The target is a BD-FAE-like domain-containing protein from Actinomycetes, possibly a single domain of it. The site combines several loops with neighbouring helical residues.

Target sequence: MSAHVFAEPAGSGPLRLDLHLPTAHDPLGSLPPLVVFVHGGGWRAGDRGTFVPTMHGEPSPFARIAAAGMAVASVDYRLSGDAVFPAQVDDVRAALAWLRAHAGDLGVDGSRVVLWGESAGATLAALVALEPDSGVSGLVDWYGPADLEALAAALGQSADPATREAGWLGHPISADPARARAASPRHQVRPGAPPTLIAHGLADEAVPHSQSELFAATLTGVGAPVELTLVPAAGHLWQGDVDRDSLLEAAIAFCVRVLR

Starting nanobody (VHH) sequence: QLQLVESGGGLVQPGGSLRLSCEASGSIFSKLFLAWYRQAPGKQRELVAWINIFGKSGYADSVKGRFTISRDNAKNTVYLQMNSLRPEDTAIYYCAAIDNGGEALSTHWGKGTPVTVSS

Predicted structure:
Amino acid sequence: MSAHVFAEPAGSGPLRLDLHLPTAHDPLGSLPPLVVFVHGGGWRAGDRGTFVPTMHGEPSPFARIAAAGMAVASVDYRLSGDAVFPAQVDDVRAALAWLRAHAGDLGVDGSRVVLWGESAGATLAALVALEPDSGVSGLVDWYGPADLEALAAALGQSADPATREAGWLGHPISADPARARAASPRHQVRPGAPPTLIAHGLADEAVPHSQSELFAATLTGVGAPVELTLVPAAGHLWQGDVDRDSLLEAAIAFCVRVLR
Amino acid sequence: QLQLVESGGGLVQPGGSLRLSCEASGSIFSKLFLAWYRQAPGKQRELVAWINIFGKSGYADSVKGRFTISRDNAKNTVYLQMNSLRPEDTAIYYCAAIDNGGEALSTHWGKGTPVTVSS
């Protein structure tokens, strides 16, 4: 694991990523593809050091992804207490650009990339992956908000300034629906969207699973490859009686398939 | 601990003006998302106005063009200038601070200041 500064936004401290290189030998000499992991925390909390708060076993999830033959970059981004949308999207985009620009020196193949996000981080990963020129090979979306207007409506929070979404946007959802749509991955879906794996718990009360169902339906509607897994009894962050190892291995297998 | 103290309420005639103030202590004021709510007798508390850490603001439809929210970070104070007051503006007005910087999002409330617009 090595730490790198990838950006220094004005008025902010430096932004860092941790790079985990695969430990497996490649006798053909090819450089490993890249997974870029984007942490959750309501856009207001979290950092590059934590995968998912409920998944702290040894070996770490980062080490397990790396053991599958992929480099993993876990990235920081500016938190919503310091900057509002689109700052976090800009930071994830900057991290991906930095990794590609330094790929040779880092010993990674920057042309083969999966973005993987959880919760608020899944929203950010999806927004970057759906950009027309992103060039990403795949997207892993764990229980991410996808449609902020629908989310706020489902929770009765459209005009509420005291929500994680309002903190991220800098205003209640209803005060600027156009910005809310611009921050919503569902509204960025296009026919060229990358293959996407979506997983969501049916008992998730922080982000209703209808968010992932709506995103999957929108991707299907434009002919984009999508796999949706709804996990019974799972709460947000995979809380509850959840086979977290199976979920991790399924996402790793997806990454291996799309990064071939 | 964050504390919020409202002032400036009172009795006013229709068409009159009041300026509410809310002074905060016990936190970094410049990092607070601030709002005014009101609660009329027998009604639920409703959002009146908000102002974020960058000074962007918004208003409930019922008060747009008549009320102005502002903040003075040097005085740790948020204001609500209320013009062209109507009897239906009669309520207890509450200052709220939304702290987005901690492990959990939290909302802190003042005790409220009553405003009566005589009919």
């Amino acid at each position: 694991m090595s730490a790198h500064v990838f950006a220094e936004p004005a008025g902010s401290g430096p932004l860092r990523l941790d790079l985990h290189l695969p430990t497996a030998h490649d006798p053909l000499g090819s450089l490993p593809p890249l997974v870029v992991f984007v942490h959750g925390g309501g856009w207001r909390a979290g950092d590059r050091g934590t995968f998912v708060p409920t998944m702290h076993g040894e070996p770490s999830p980062f080490a397990r992804i790396a053991a599958a033959g992929m480099a993993v970059a876990s990235v920081d981004y500016r938190l919503s207490g310091d900057a509002v949308f689109p700052a976090q999207v800009d930071d994830v985009r900057a991290a991906l650009a930095w990794l590609r620009a330094h790929a040779g020196d880092l010993g990674v193949d920057g042309s083969r990339v999966v973005l993987w996000g959880e919760s608020a981080g899944a929203t950010l990963a999806a927004l970057v992956a759906l950009e027309p020129d992103s060039g990403v090979s795949g997207l892993v979306d764990w229980y991410g908000p996808a449609d902020l207007e629908a989310l706020a409506a489902a929770l009765g929070q459209s005009a509420d300034p005291a929500t994680r979404e309002a903190g991220w946007l800098g205003h209640p959802i209803s005060a600027d629906p156009a910005r809310a749509r611009a921050a919503s991955p569902r509204h960025q879906v296009r026919p060229g969207a990358p293959p996407t794996l979506i997983a969501h718990g049916l008992a998730d009360e922080a982000v209703p699973h209808s968010q992932s169902e709506l995103f999957a339906a929108t991707l299907t509607g434009v002919g984009a490859p999508v796999e949706l897994t709804l996990v019974p009894a799972a709460g947000h962050l995979w809380q509850g009686d959840v086979d977290r190892d199976s979920l991790l291995e399924a996402a790793i297998a997806f990454c291996v398939r799309v990064l071939r | 601990q964050l504390q919020l103290v409202e002032s400036g309420g009172g009795l006013v005639q229709p068409g009159g003006s009041l300026r509410l103030s809310c002074e905060a202590s016990g936190s970094i004021f410049s990092k607070l998302f601030l709002a005014w709510y009101r609660q009329a007798p027998g009604k639920q508390r409703e959002l009146v106005a908000w102002i974020n850490i960058f000074g962007k603001s918004g208003y409930a439809d019922s008060v747009k063009g008549r009320f102005t929210i502002s903040r003075d970070n040097a005085k740790n104070t948020v204001y609500l200038q209320m013009n062209s007051l109507r009897p239906e503006d009669t309520a207890i007005y509450y200052c709220a601070a939304i702290d987005n910087g901690g492990e959990a999002l939290s909302t802190h409330w003042g005790k409220g200041t009553p405003v009566t617009v005589s009919s």

Every structure and binding outcome here is computed, not measured. Numbering is sequential along each chain. Each candidate mutates the parent sequence, meaning the best nanobody so far.

## Candidate 1

What does L to Y at position 105, in CDR3, do?

Predicted affinity falls sharply. Leucine rests against target A162 and T163, whereas tyrosine yields no reliable binding pose. Its ring may be too bulky here.

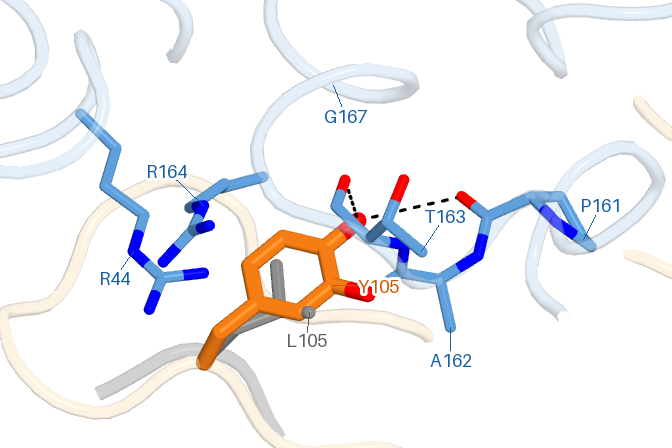
L to Y at position 105 near target R44, P161 to R164 and G167, with the old side chain gray, the new orange and target residues blue. Throughout, dashed lines are the polar contacts of just the one model drawn; only those that persist from model to model count as bonds in the text.

## Candidate 2

How does K to Y at position 31, in CDR1, fare?

The modelled interaction gets much weaker. Lysine forms a salt bridge with target D82, which neutral tyrosine cannot replace. That loss may be why no convincing complex emerges.

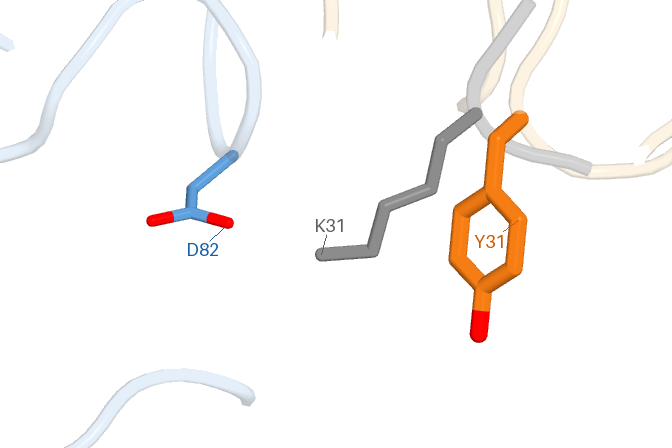
K to Y at position 31, beside target D82.

## Candidate 3

What follows from N to H at position 100, in CDR3?

Predicted affinity rises, and this becomes the parent sequence. Asparagine touches target R44 and hydrogen-bonds to S80; histidine instead bonds to the target's P161 backbone and lies against G167. Its polar ring seems to suit this neighbouring stretch, although binder F33 loses target G170 and binder L105 loses target A162.

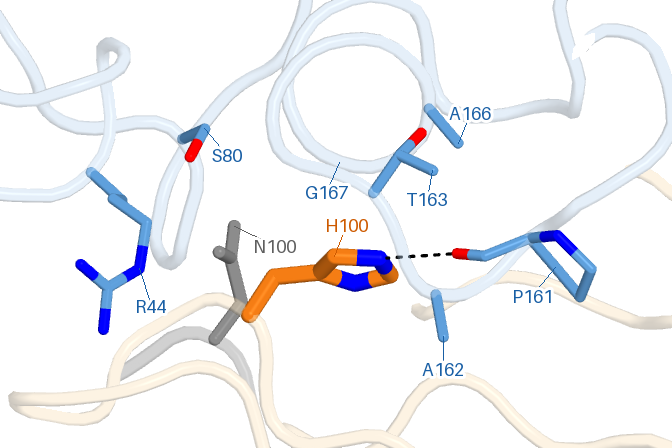
N to H at position 100, among target R44, S80, P161 and G167.

## Candidate 4

How do I to W at position 98 and L to R at position 105 combine?

They weaken the modelled interaction greatly. In the parent's CDR3, I98 contacts target P161 and A162, while L105 meets target R44, T163 and R164. The candidate has no dependable pose. Tryptophan's bulk or repulsion between arginines could be responsible.

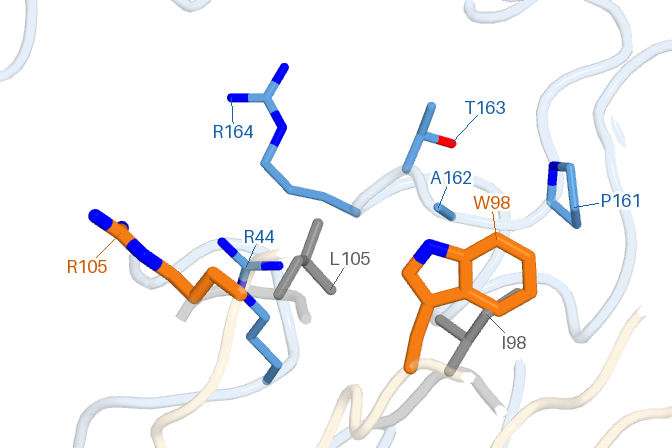
I to W at position 98 and L to R at position 105, near target R44 and P161 to R164.

## Candidate 5

What about K to W at position 56, in CDR2?

Predicted affinity holds about level, so the parent sequence stays. Lysine forms a salt bridge with target D176 but sits near the like-charged R179. Tryptophan trades both for packing against target G170, H171 and R179, apparently an even exchange.

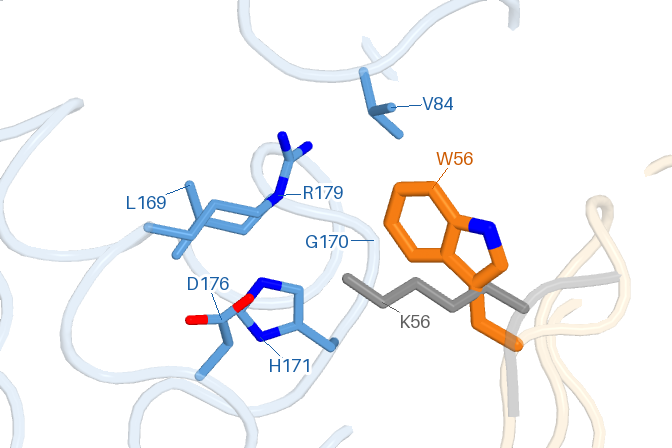
K to W at position 56, with target G170, H171, D176 and R179.

## Candidate 6

What is the effect of F to V at position 54, in CDR2?

The modelled interaction gets stronger, and V54 joins H100 in the parent sequence. Phenylalanine covers target A83 and V84, while valine only grazes V84. Binder I53 now settles against target D82 and V84, suggesting that the smaller neighbour makes room for it. The gain comes despite binder E103 losing its backbone hydrogen bond to target R44.

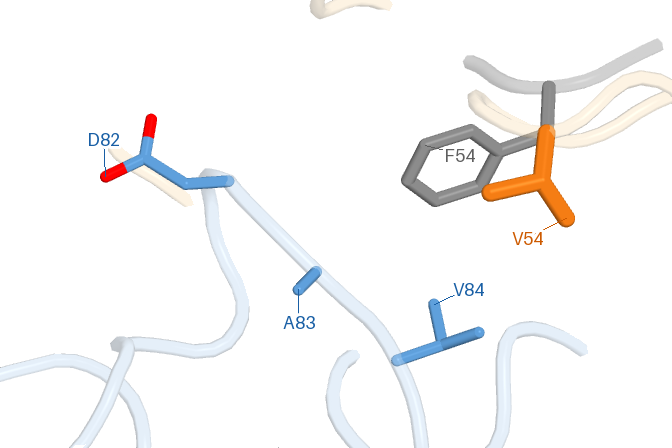
F to V at position 54, beside target D82, A83 and V84.

## Candidate 7

On this parent sequence, what does K to W at position 56 do?

Predicted affinity is essentially unchanged, and the mutation is not kept. Tryptophan now leans on target V84 and R179, which seems only to offset losing the salt bridge to D176.

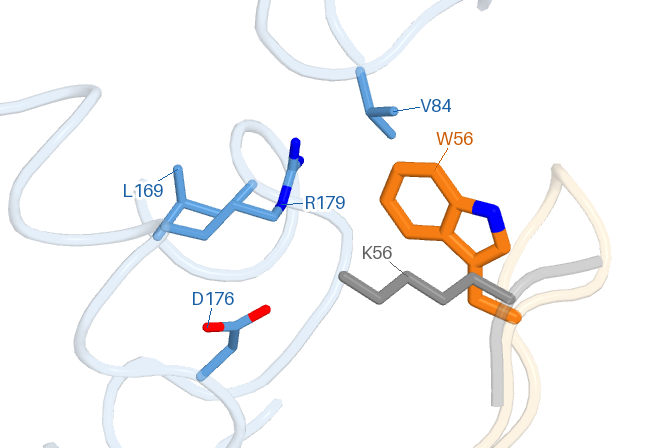
K to W at position 56, with target V84, L169, D176 and R179.

## Candidate 8

What comes of N to G at position 52 with I to M at position 98?

Predicted affinity drops steeply, with no trustworthy pose. In CDR2, N52 hydrogen-bonds to the target's G170 backbone, and glycine has no side chain to do so. Flexible methionine may also fit target P161 and A162 less well than isoleucine. The two effects cannot be separated.

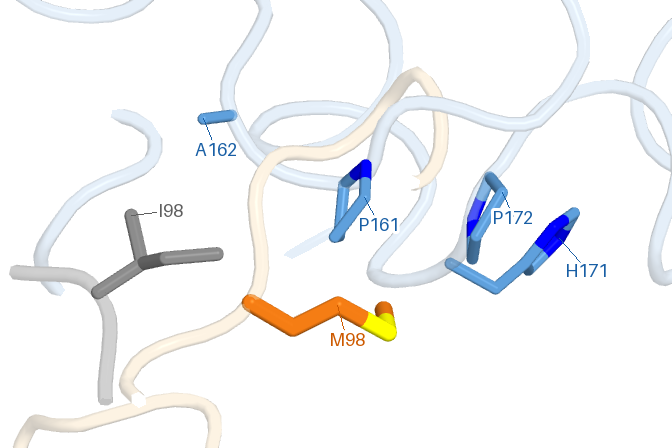
I to M at position 98, overlaid on the parent's pose near target P161, A162, H171 and P172.

## Candidate 9

How does G to A at position 101, in CDR3, turn out?

The modelled interaction gets weaker. Both residues merely brush target R44 and G81. Binder L105 loses target R164, but binder F33 and E103 gain contacts, so the contacts offer no clear explanation. The loop may need glycine's backbone freedom.

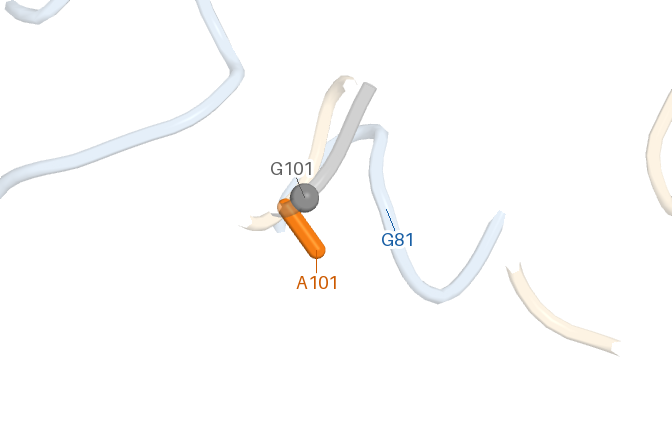
G to A at position 101, beside target G81.

## Candidate 10

What happens with S to I at position 106, in CDR3?

A large fall in predicted affinity follows. Serine skims target A162, while isoleucine makes no consistent contact. Binder F33 gains target H171, but binder H100 loses the backbone hydrogen bond it makes to target R44 in the parent. An indirect effect on loop shape is possible.

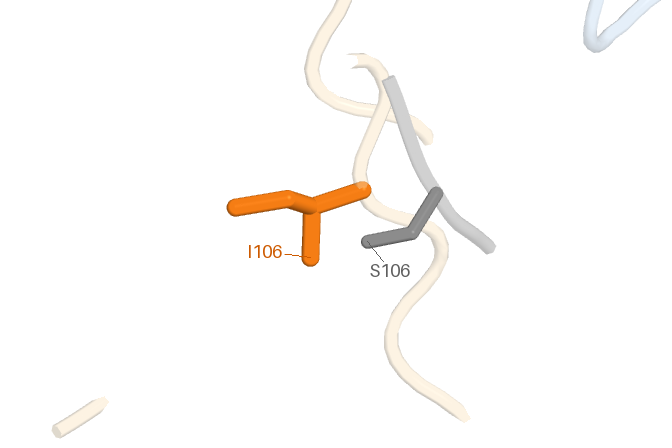
S to I at position 106, with the parent overlaid on the new pose and no target residue close enough to draw.

## Candidate 11

What do L to D at position 105 and T to S at position 107 do together?

The modelled interaction becomes far weaker. Leucine lies against target R44, A162, T163 and R164. Aspartate gives up much of that packing but forms a salt bridge with R44 and a hydrogen bond to the R164 backbone. Position 107 still grazes target A162. Binder H100 and G102 lose backbone hydrogen bonds to target R44, while binder E103 gains one. Neither mutation can be singled out from this pair.

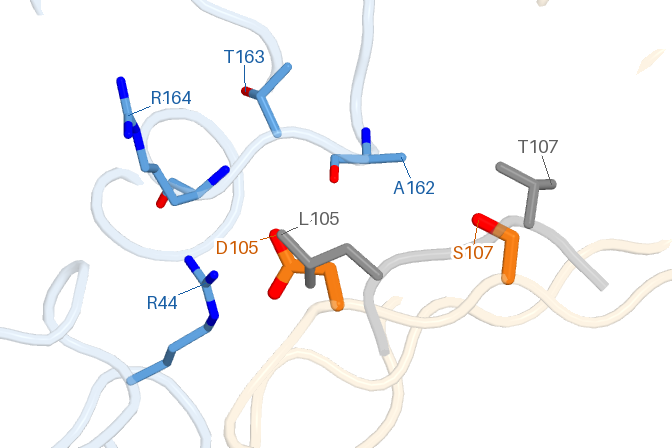
L to D at position 105 and T to S at position 107, near target R44, A162, T163 and R164.

## Candidate 12

Where does I to V at position 53, in CDR2, lead?

Predicted affinity falls. Isoleucine reaches target D82 and V84, whereas valine holds no steady contact, probably because it is a carbon shorter. Binder H100 also loses its backbone hydrogen bond to target R44.

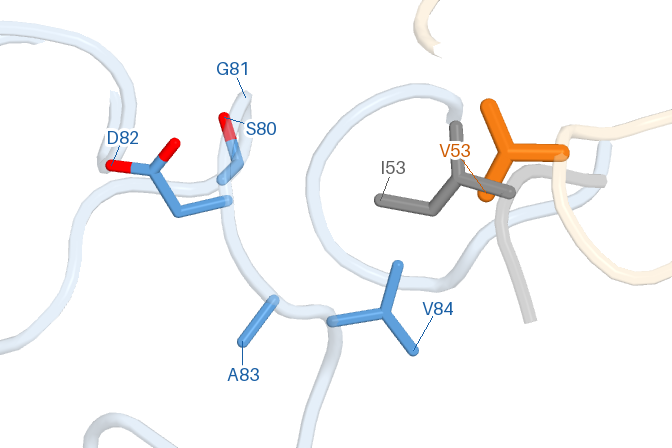
I to V at position 53, along target S80 to V84.

## Candidate 13

How does N to T at position 52 fare with I to M at position 98?

The modelled interaction weakens drastically, leaving no reliable pose. Threonine may not reach the target's G170 backbone as asparagine does, or methionine may disturb packing at target P161 and A162. Candidate 8 shares M98, but neither candidate isolates it.

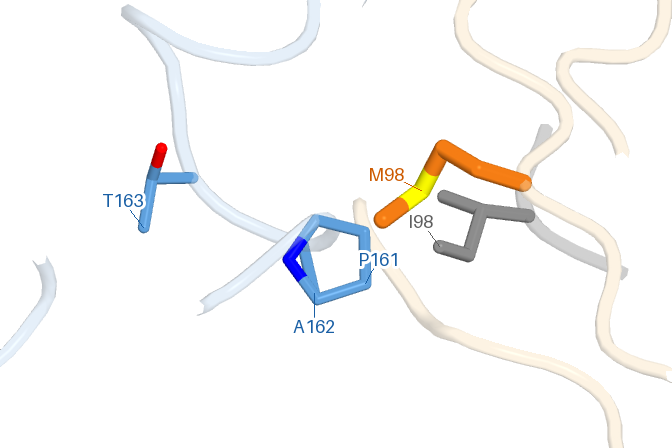
I to M at position 98, beside target P161, A162 and T163.

## Candidate 14

What results from I to L at position 98 plus H to L at position 100?

Predicted affinity plunges, and the binding pose is uncertain. Leucine cannot reproduce histidine's side-chain hydrogen bond to the target's P161 backbone, and altered branching at position 98 may fit target P161 and A162 poorly. Either or both could matter.

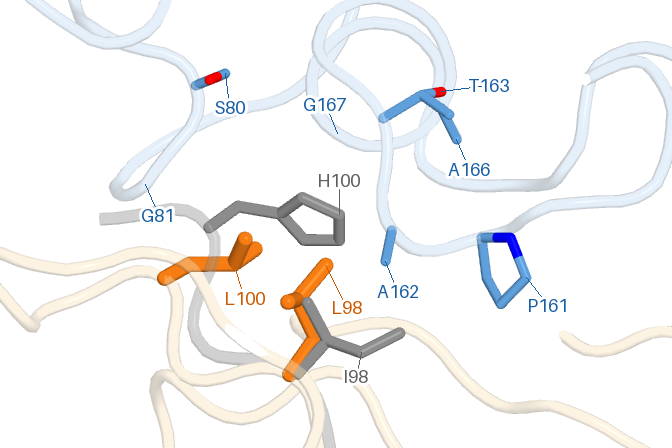
I to L at position 98 and H to L at position 100, overlaid on the parent's pose near target S80, P161, A162 and G167.

## Candidate 15

What does T to S at position 107 do alone?

It makes the modelled interaction much weaker. Either residue only skims target A162, and binder L105 losing target R164 hardly explains so large an effect. Threonine may support CDR3's shape. This mutation could account for candidate 11 by itself, leaving aspartate's effect there unresolved.

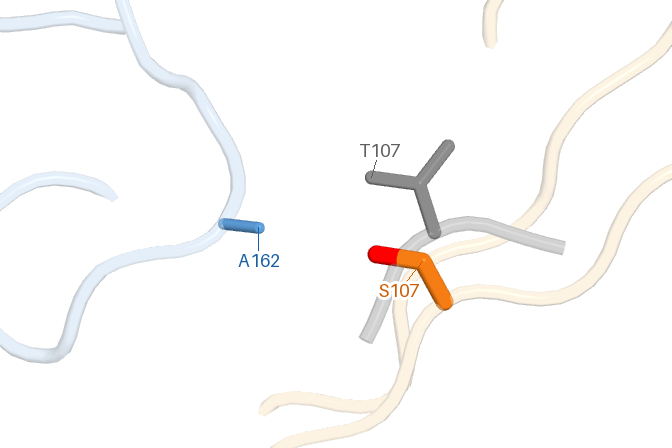
T to S at position 107, beside target A162.

## Candidate 16

What about K to W at position 56 together with L to I at position 105?

Predicted affinity rises, and both mutations are kept. Tryptophan exchanges lysine's salt bridge with target D176 for packing on V84 and R179. Isoleucine retains leucine's contacts with target R44, A162, T163 and R164. Binder G102 and E103 gain backbone hydrogen bonds to target R44 as binder H100 loses its own. Since W56 alone changes little, isoleucine probably tips the balance, though it may need W56 to do so.

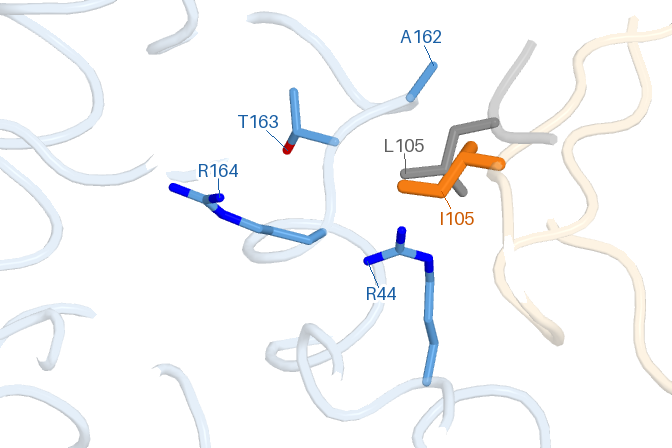
L to I at position 105, among target R44, A162, T163 and R164.

## The best design

Candidate 16 is the best overall, with predicted affinity far above the start. It carries V54, W56, H100 and I105.

Final sequence: QLQLVESGGGLVQPGGSLRLSCEASGSIFSKLFLAWYRQAPGKQRELVAWINIVGWSGYADSVKGRFTISRDNAKNTVYLQMNSLRPEDTAIYYCAAIDHGGEAISTHWGKGTPVTVSS

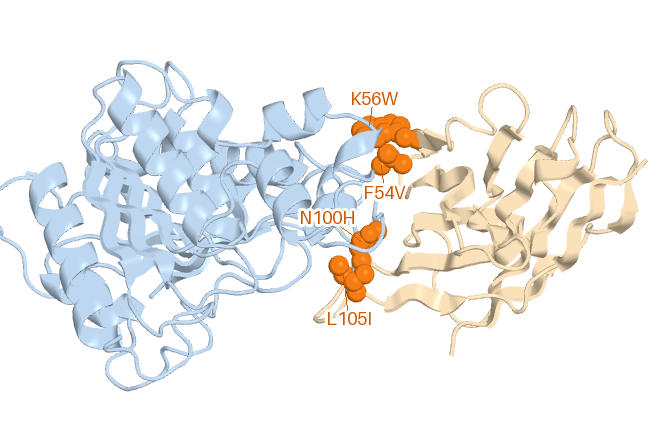
The final complex, with the target pale blue, the binder pale orange and side chains that differ from the start as orange spheres.

## What this target wants

The predictions favor nonpolar packing around target P161 and A162, supplied by binder F33, L47, I98 and I105. They prefer histidine to asparagine at position 100, where it bonds to the target's backbone, while the CDR3 backbone engages target R44.

At target D82 and V84, they favor a positive charge at binder position 31, isoleucine's reach at 53 and a compact valine at 54. Binder W50 covers target H171, P172 and A175, and binder N52 bonds to target G170. Position 56 accepts lysine or tryptophan.

The predictions argue against tyrosine at 31 or 105, valine at 53 and the paired mutations involving 98. They also favor keeping binder G101, S106 and T107, where mutations lower predicted affinity despite scant contact with the target.